# Mutating a nanobody against a bacterial transglycosylase SLT domain-containing protein

Target, a bacterial transglycosylase SLT domain-containing protein: MVEVEYDLGCSLNVPDKLLTWCDLIITHAGKYNIDPYLVAAVMLQESGGQPDVVSVSGAIGLMQIMPKDGIAASFLCANGPCFAERPSTQELLDPEFNINFGTRMLAGHIEKYGSVRDALKAYGPYDVGYYYADI

Starting nanobody, numbered sequentially: QVQLVESGGGLVQPGGSLRLSCVASGFTFSRSVMNWFRQAPGKEREFVAGVGSSSKSTYYADSVKGRFTVSRDDAKNTVYLQMNSLKPEDTGVYYCKRWDIDSRAFLWGQGTQVTVSS

This is the structural model for those sequences.
Amino acid sequence: MVEVEYDLGCSLNVPDKLLTWCDLIITHAGKYNIDPYLVAAVMLQESGGQPDVVSVSGAIGLMQIMPKDGIAASFLCANGPCFAERPSTQELLDPEFNINFGTRMLAGHIEKYGSVRDALKAYGPYDVGYYYADI
Amino acid sequence: QVQLVESGGGLVQPGGSLRLSCVASGFTFSRSVMNWFRQAPGKEREFVAGVGSSSKSTYYADSVKGRFTVSRDDAKNTVYLQMNSLKPEDTGVYYCKRWDIDSRAFLWGQGTQVTVSS
Repeated sequence: MVEVEYDLGCSLNVPDKLLTWCDLIITHAGKYNIDPYLVAAVMLQESGGQPDVVSVSGAIGLMQIMPKDGIAASFLCANGPCFAERPSTQELLDPEFNINFGTRMLAGHIEKYGSVRDALKAYGPYDVGYYYADI
Repeated sequence: QVQLVESGGGLVQPGGSLRLSCVASGFTFSRSVMNWFRQAPGKEREFVAGVGSSSKSTYYADSVKGRFTVSRDDAKNTVYLQMNSLKPEDTGVYYCKRWDIDSRAFLWGQGTQVTVSS
């Protein structure tokens, strides 16, 4: 073999935008025993792999998680702010923290709803099954 | 097909140390994230530590930070877990886990027993 394995790179077949996050995706998907391609698909859809994205509704970072502060603090539910128990914006701007929290949420949805499709609907605003198939 | 084999477990007193190894074997040349999990009797498996495709990317559960160190030797297809300042709560079966790109699945080893008791 010529030029063998000078850089083995990412063990996921993902778009270049996500290569920086490859090890984190695999680690945290493994931690919660879910498919890393599912985490990658959600990340691509939510932020395109950009760790500092803030949505118009106040969702933060790679996995687009609503924080307890910022714009998200203005959303009120019956017993006070809807997201009062969420991490801070500062915590969620850290890529590892964001991926860990978002992956745990996704895994929890899969357990609660018993299917990947229903978990993705609960996580995002529309059917992401198409995006999962593209990865 | 890649297989994972853990070794280095045993009986140790509180405050002691052990070094676990996880050797990958098979016909794959891929480097991958390697994770350590443990399972205490009557509990579910829990994440312990992980090392990314580079040795600088390491991750730890809060319960083991500062006491455990994960490392890798890619020439030997081996990941190590150095466990220091062991506590009875660290008792359990320790597993390594690897993502396999070809089978699109996580692979588990068979585990190695660690027992910390006085």

All structures and binding effects described here were computed, not measured.

## 1. Tyr59Phe/Phe106Lys

In the starting nanobody, the first parent, Tyr59 in CDR2 lay against target Leu24, Thr27 and Glu96, and Phe106 in CDR3 covered target Ala29, Gly30 and Pro36. The pair of mutations was predicted to destabilize the complex greatly. No reliable binding mode emerged. Lysine may suit that nonpolar patch poorly, although the lost tyrosine hydroxyl could also have mattered.

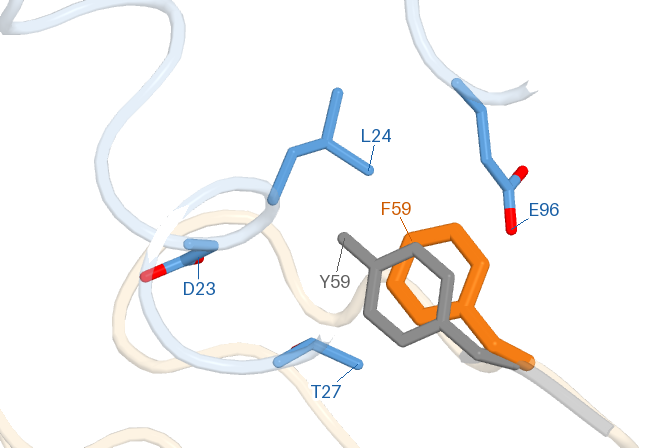
Tyr59Phe overlaid on the parent's pose near target Leu24, Thr27 and Glu96, with the old side chain gray, the new one orange and target residues blue. Only one of the repeated predictions is pictured each time, with dashes for its possible hydrogen bonds; some don't hold up in repeat predictions, and the text doesn't count them.

## 2. Tyr59Thr/Ile101Tyr

Tyr59 was replaced again, together with Ile101 in CDR3, which touched target Ser11 and Leu12. The variant was expected to be a stronger binder and became the parent. Thr59 hydrogen-bonded to target Glu96, while Tyr101 kept both loop contacts and reached target Asn13. Binder Asn35 also gained a hydrogen bond to the backbone of target Thr27. The new bonds, the wider loop coverage or both may have helped.

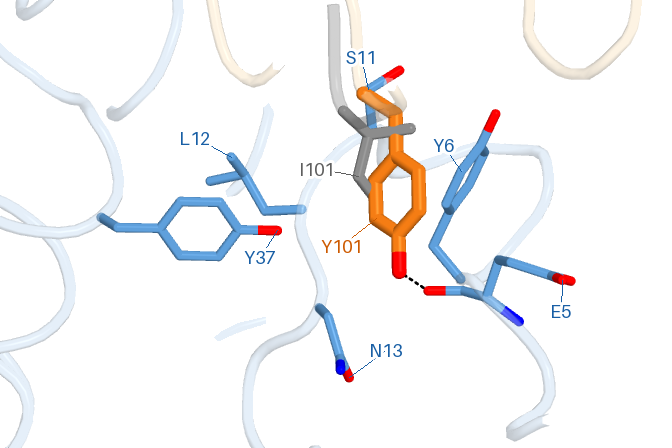
Ile101Tyr beside target Ser11, Leu12 and Asn13.

## 3. Phe29Leu/Arg104Lys

Phe29 in CDR1 only grazed target Tyr6, whereas Arg104 in CDR3 formed a salt bridge with target Asp35 and rested on target Tyr37. The predicted effect was strongly negative. Neither new residue held a lasting contact. Lysine keeps the charge but lacks arginine's flat guanidinium group, which can engage a carboxylate and a ring together; that loss may have contributed.

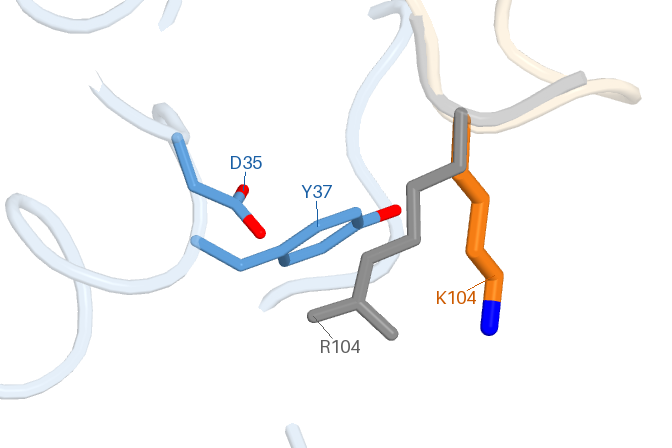
Arg104Lys with target Asp35 and Tyr37.

## 4. Gly52Val/Ser53Asp

In CDR2, Gly52 brushed target Asp23. Ser53 hydrogen-bonded to that aspartate through both backbone and side chain, and to the backbone of target Gly9. A much weaker binder was expected, and the nanobody could not be placed with confidence. Valine may have crowded the loop, and Asp53 would have brought a negative charge close to another.

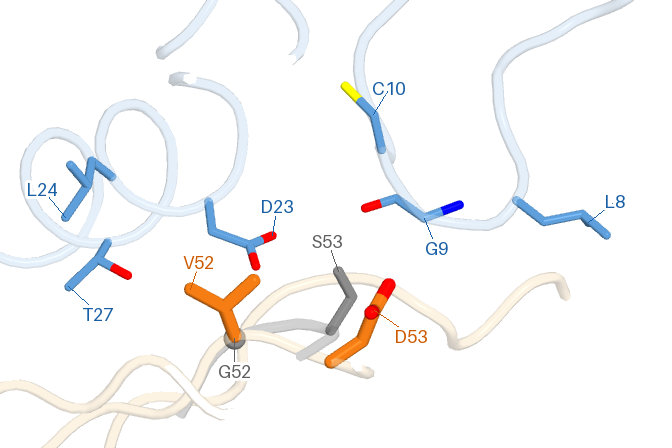
Gly52Val/Ser53Asp overlaid on the parent's pose near target Gly9, Asp23 and Leu24.

## 5. Val33Thr/Tyr101Arg

Val33 in CDR1 sat against target Asp23, Ile26 and Thr27, while Tyr101 spanned target Ser11 to Asn13. These mutations were predicted to destabilize the complex. Thr33 hydrogen-bonded to target Asp23 and kept Ile26 but lost Thr27, and Arg101 touched only target Ser11. The added hydrogen bond apparently did not make up for the lost packing.

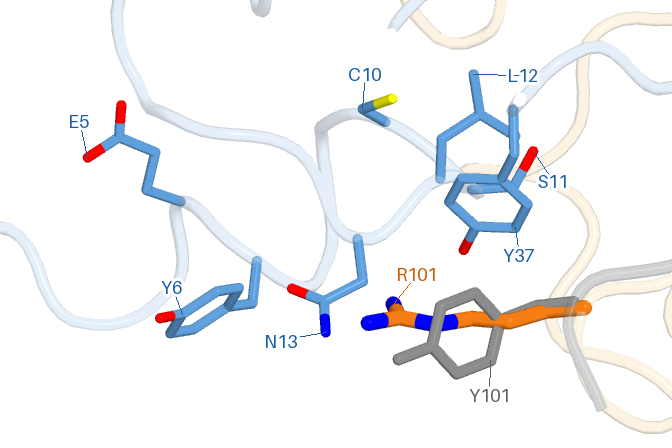
Tyr101Arg next to target Ser11, Leu12 and Asn13.

## 6. Ser57Tyr/Trp99Met

Ser57 in CDR2 had marginal contact with target Asp23. Trp99 in CDR3 hydrogen-bonded to the backbone of target Ser11 and nestled among target Ser11, Leu12, Ile26, Pro36 and Tyr37. The variant was expected to bind far more weakly, and its placement was uncertain. Methionine offers neither the indole's broad face nor its NH donor, a plausible cost, though Tyr57 may have shared the blame.

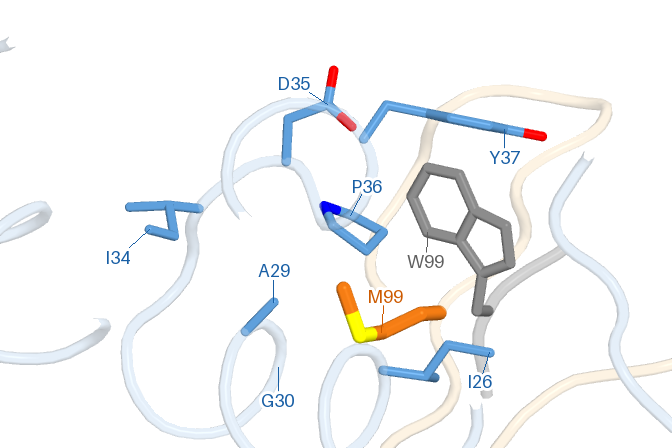
Trp99Met among target Ile26, Pro36 and Tyr37.

## 7. Gly52Glu/Lys97Asn

Gly52 lay at the edge of target Asp23, and Lys97 in CDR3 donated a hydrogen bond to the backbone of target Gly30. The predicted effect was large and negative, leaving no dependable model of the complex. Glutamate would add bulk and like charge near the aspartate, and asparagine might be too short to replace the lysine's bond.

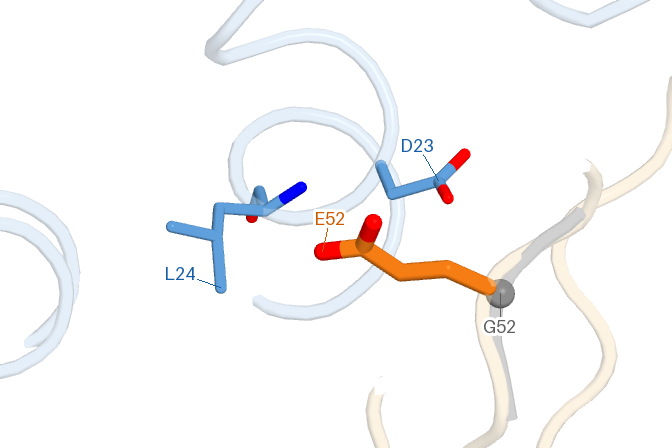
Gly52Glu overlaid on the parent's pose beside target Asp23 and Leu24.

## 8. Arg31Phe/Ser53Lys

Arg31 in CDR1 skimmed target Leu8, and Ser53 bonded to target Gly9 and Asp23. This variant was expected to be a weaker binder. Phe31 settled against target Gly9, while Lys53 retained only the backbone hydrogen bond to target Asp23. No salt bridge appeared, so an opposite charge nearby was not enough; the long side chain may have fitted this turn poorly.

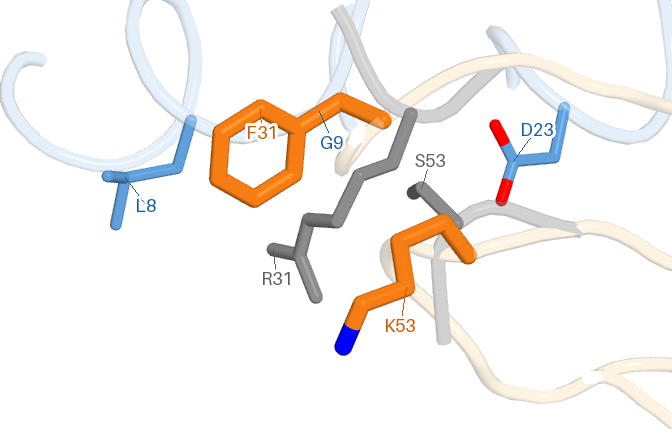
Arg31Phe/Ser53Lys with target Leu8, Gly9 and Asp23.

## 9. Asn35Lys/Ser54Thr

Asn35 in CDR1 touched target Thr27 and hydrogen-bonded to its backbone, while Ser54 in CDR2 scarcely reached target Asp23. Severe destabilization of the complex was predicted. With no trustworthy structure, the cause stayed open: lysine may have been too long for the space against the helix, or threonine's branch may have disturbed CDR2.

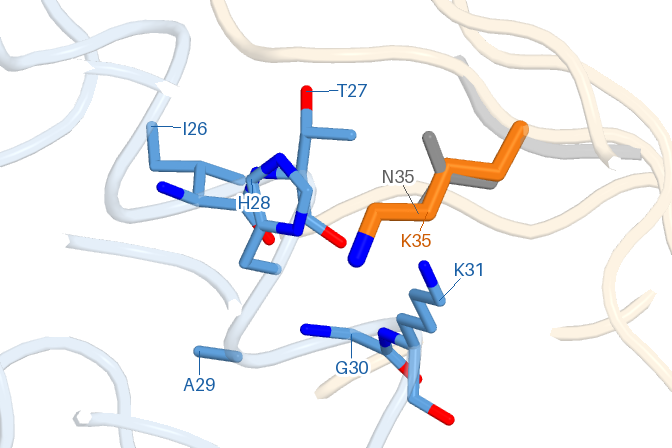
Asn35Lys overlaid on the parent's pose near target Thr27, Gly30 and Lys31.

## 10. Ser30Phe/Ser57Asp

Ser30 in CDR1 made no consistent contact with the target, and Ser57 lay just within reach of target Asp23. The predicted effect was about neutral, and the parent was retained. Phe30 found no partner, Asp57 sat close to the like charge of target Asp23, and binder Trp99 lost contact with target Ile26. The contacts did not explain why these apparent drawbacks cost so little.

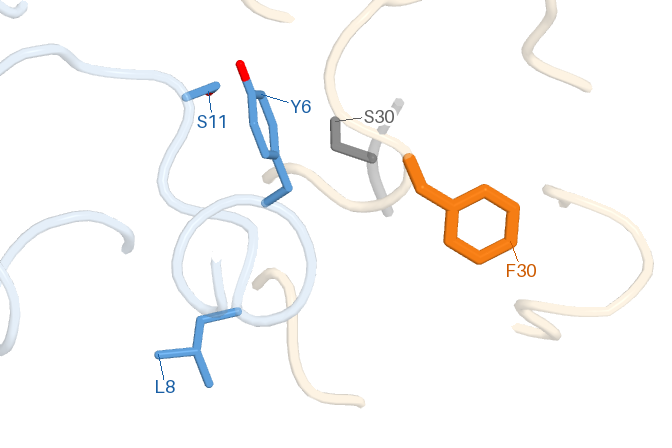
Ser30Phe near target Tyr6, Leu8 and Ser11.

## 11. Gly52Asn/Phe106Tyr

Gly52 bordered target Asp23, and Phe106 covered target Ala29, Gly30 and Pro36. The result was expected to be a far weaker binder, with no well-defined orientation. Every side chain tried at position 52, whether nonpolar, charged or polar, had accompanied a large predicted loss, suggesting little room there. However, none was tested alone, and the hydroxyl added at 106 could also have interfered.

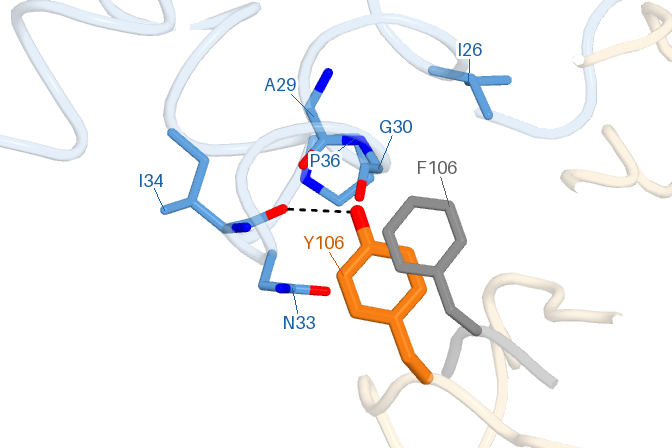
Phe106Tyr facing target Ala29, Gly30 and Pro36.

## 12. Val33Asp/Ser57Asp

Val33 contacted target Asp23, Ile26 and Thr27, and Ser57 grazed the same aspartate. The mutations were predicted to destabilize the complex sharply, and no convincing arrangement was found. Asp57 had been tolerated in variant 10, so suspicion fell on Asp33, alone or in combination. It would replace nonpolar packing with yet another carboxylate near target Asp23.

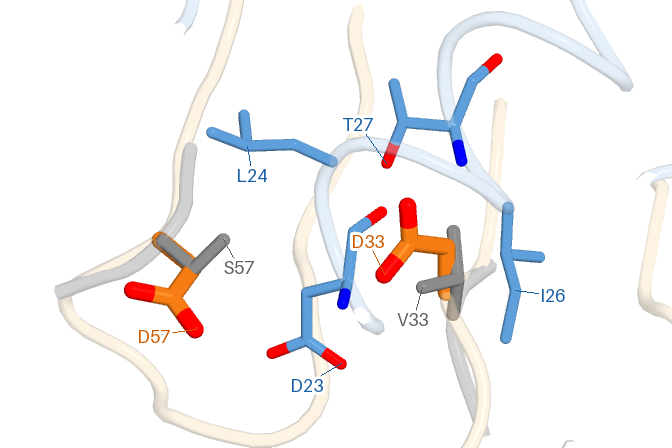
Val33Asp/Ser57Asp overlaid on the parent's pose near target Asp23, Ile26 and Thr27.

## 13. Ser32Pro/Tyr101Leu

Ser32 in CDR1 lightly touched target Ser11, and Tyr101 lay along target Ser11, Leu12 and Asn13. The predicted effect was negative. Pro32 had no stable contact, Leu101 reached only target Ser11, and binder Trp99 lost target Ile26. Like arginine, leucine covered less of the loop than tyrosine, which may have mattered, as may proline's restriction of the CDR1 backbone.

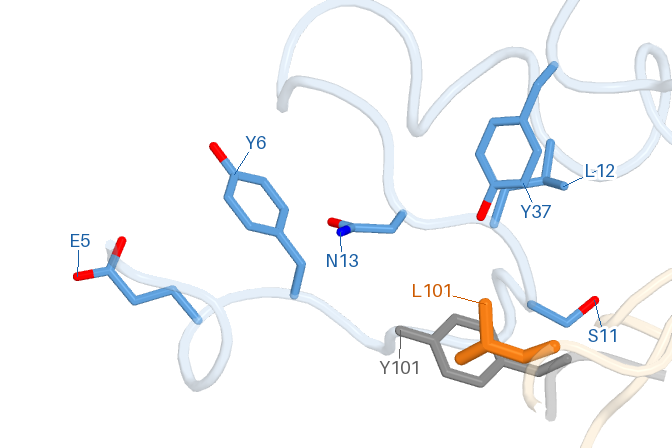
Tyr101Leu alongside target Ser11, Leu12 and Asn13.

## 14. Ser54Pro/Thr59Arg

Ser54 made only glancing contact with target Asp23, while Thr59 hydrogen-bonded to target Glu96. A much weaker binder was expected, and its position on the target was unresolved. Arginine could in principle pair with the glutamate, but may have been too long here. Proline also removes a backbone NH and could have reshaped the turn facing target Asp23.

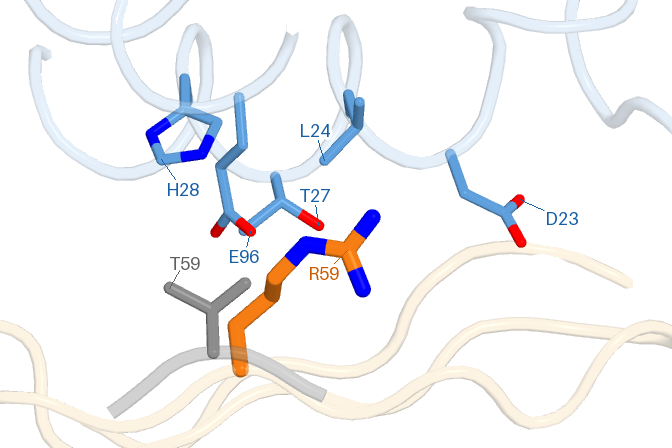
Thr59Arg near target Leu24, Thr27 and Glu96.

## 15. Ser32Leu/Phe106Val

Ser32 sat at the margin of target Ser11, and Phe106 rested on target Ala29, Gly30 and Pro36. Together the mutations were predicted to destabilize the complex greatly, yielding no credible binding mode. Valine is nonpolar but may have been too small to span the patch, while leucine may have crowded the target loop.

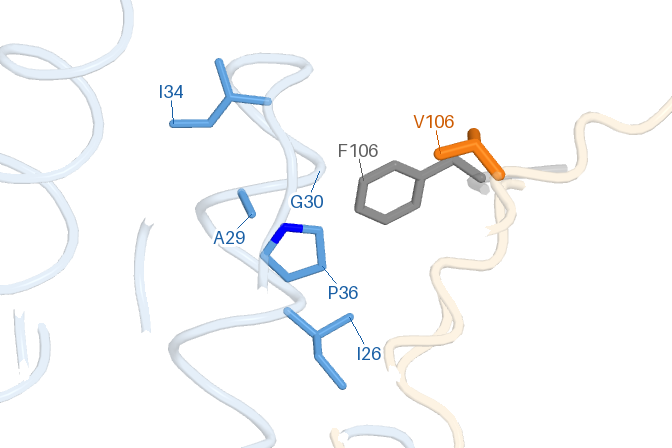
Phe106Val overlaid on the parent's pose near target Ala29, Gly30 and Pro36.

## 16. Asn35Asp/Tyr101Phe

Asn35 hydrogen-bonded to the backbone of target Thr27, and Tyr101 covered target Ser11 to Asn13. The predicted effect was strongly negative, with no reliable placement. Each mutation preserved shape but removed a hydrogen-bond donor. Aspartate cannot normally donate to a backbone carbonyl, which offers one explanation, though the missing hydroxyl at 101 could not be excluded.

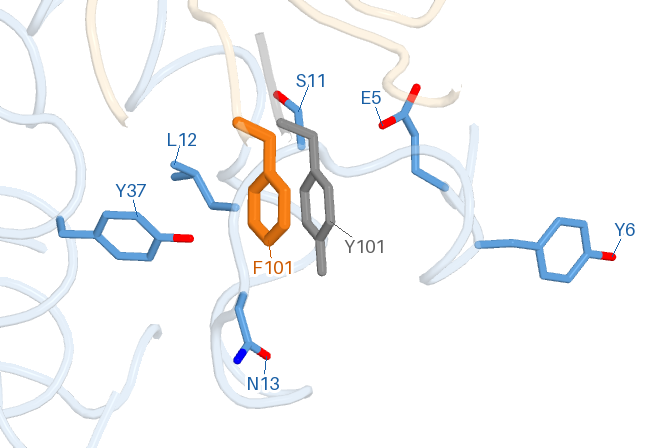
Tyr101Phe beside target Ser11, Leu12 and Asn13.

## 17. Ser53Gly/Ser57Phe

Ser53 hydrogen-bonded to target Gly9 and Asp23, whereas Ser57 hardly engaged that aspartate. These mutations were predicted to stabilize the complex, and the variant became the parent. Gly53 kept only the backbone bond to target Asp23, and Phe57 lay against target Leu24, Thr27 and Glu96, the surface Tyr59 had once covered.

Elsewhere, binder Ser55 gained a backbone hydrogen bond to target Asp23, Phe29 met target Cys10 and Ser11, and Trp99 lost target Ile26. The ring may have supplied useful packing while glycine let the turn adjust. The similar Tyr57 had been paired with the loss of Trp99, which could have masked any benefit.

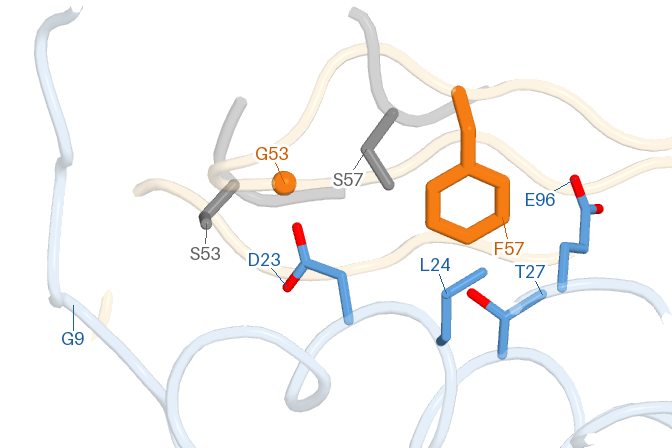
Ser53Gly/Ser57Phe with target Asp23, Leu24, Thr27 and Glu96.

## 18. Thr58Val/Phe106Arg

Thr58 in CDR2 had no persistent target contact, while Phe106 now touched target Ile26 as well as Ala29, Gly30 and Pro36. The variant was expected to be a far weaker binder and could not be confidently positioned. Arginine would put a charge on a nonpolar patch, although Val58 might have altered CDR2 indirectly.

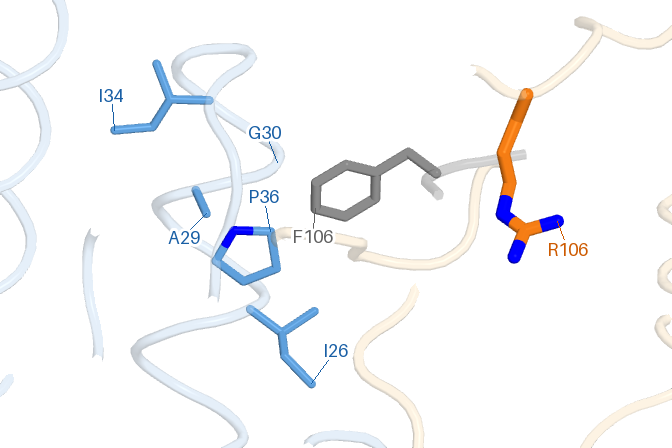
Thr58Val/Phe106Arg's position 106 overlaid on the parent's pose near target Ile26, Ala29, Gly30 and Pro36.

## The best design and what the target favors

Variant 17 was the best overall, carrying Ser53Gly/Ser57Phe/Tyr59Thr/Ile101Tyr. It was expected to bind far more strongly than the starting nanobody, with moderate confidence in its modelled interface.

Final nanobody: QVQLVESGGGLVQPGGSLRLSCVASGFTFSRSVMNWFRQAPGKEREFVAGVGGSSKFTTYADSVKGRFTVSRDDAKNTVYLQMNSLKPEDTGVYYCKRWDYDSRAFLWGQGTQVTVSS

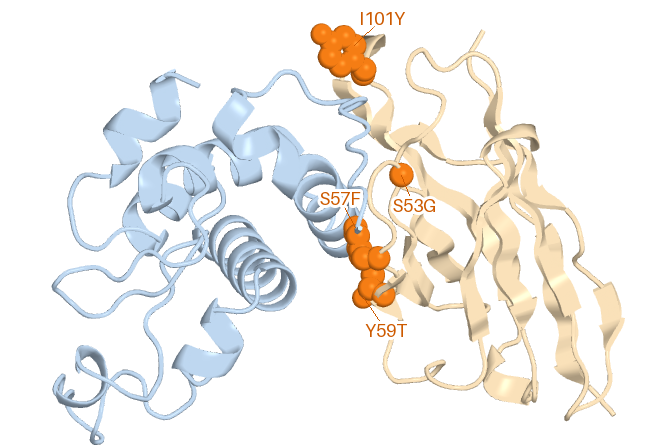
The final complex, with the target pale blue, the binder pale orange and the side chains that differ from the start as orange spheres.

The predictions favored aromatic side chains at four binder positions: Phe57 over target Leu24, Thr27 and Glu96; Trp99 among target Ser11, Leu12, Pro36 and Tyr37; Tyr101 along target Ser11 to Asn13; and Phe106 over target Ile26, Ala29, Gly30 and Pro36. Compact, nonpolar Val33 filled the space by target Ile26 and Thr27, and framework Phe37 and Phe47 flanked target Lys31.

Polar recognition favored a CDR2 turn of small residues, with glycines at 52 and 53, and with Gly53, Ser54 and Ser55 hydrogen-bonding to target Asp23. Donors at binder Asn35 and Lys97 engaged the backbone of target Thr27 and Gly30. Arg104 still rested on target Tyr37, but neither its salt bridge nor the hydrogen bond from Thr59 persisted in the final model.

The predictions disfavored added bulk at binder position 52, acidic residues at 33, 35, 52 and 53, and every replacement tried for Trp99, Tyr101 or Phe106. Because all mutations came in pairs, these preferences remained inferences about the individual positions.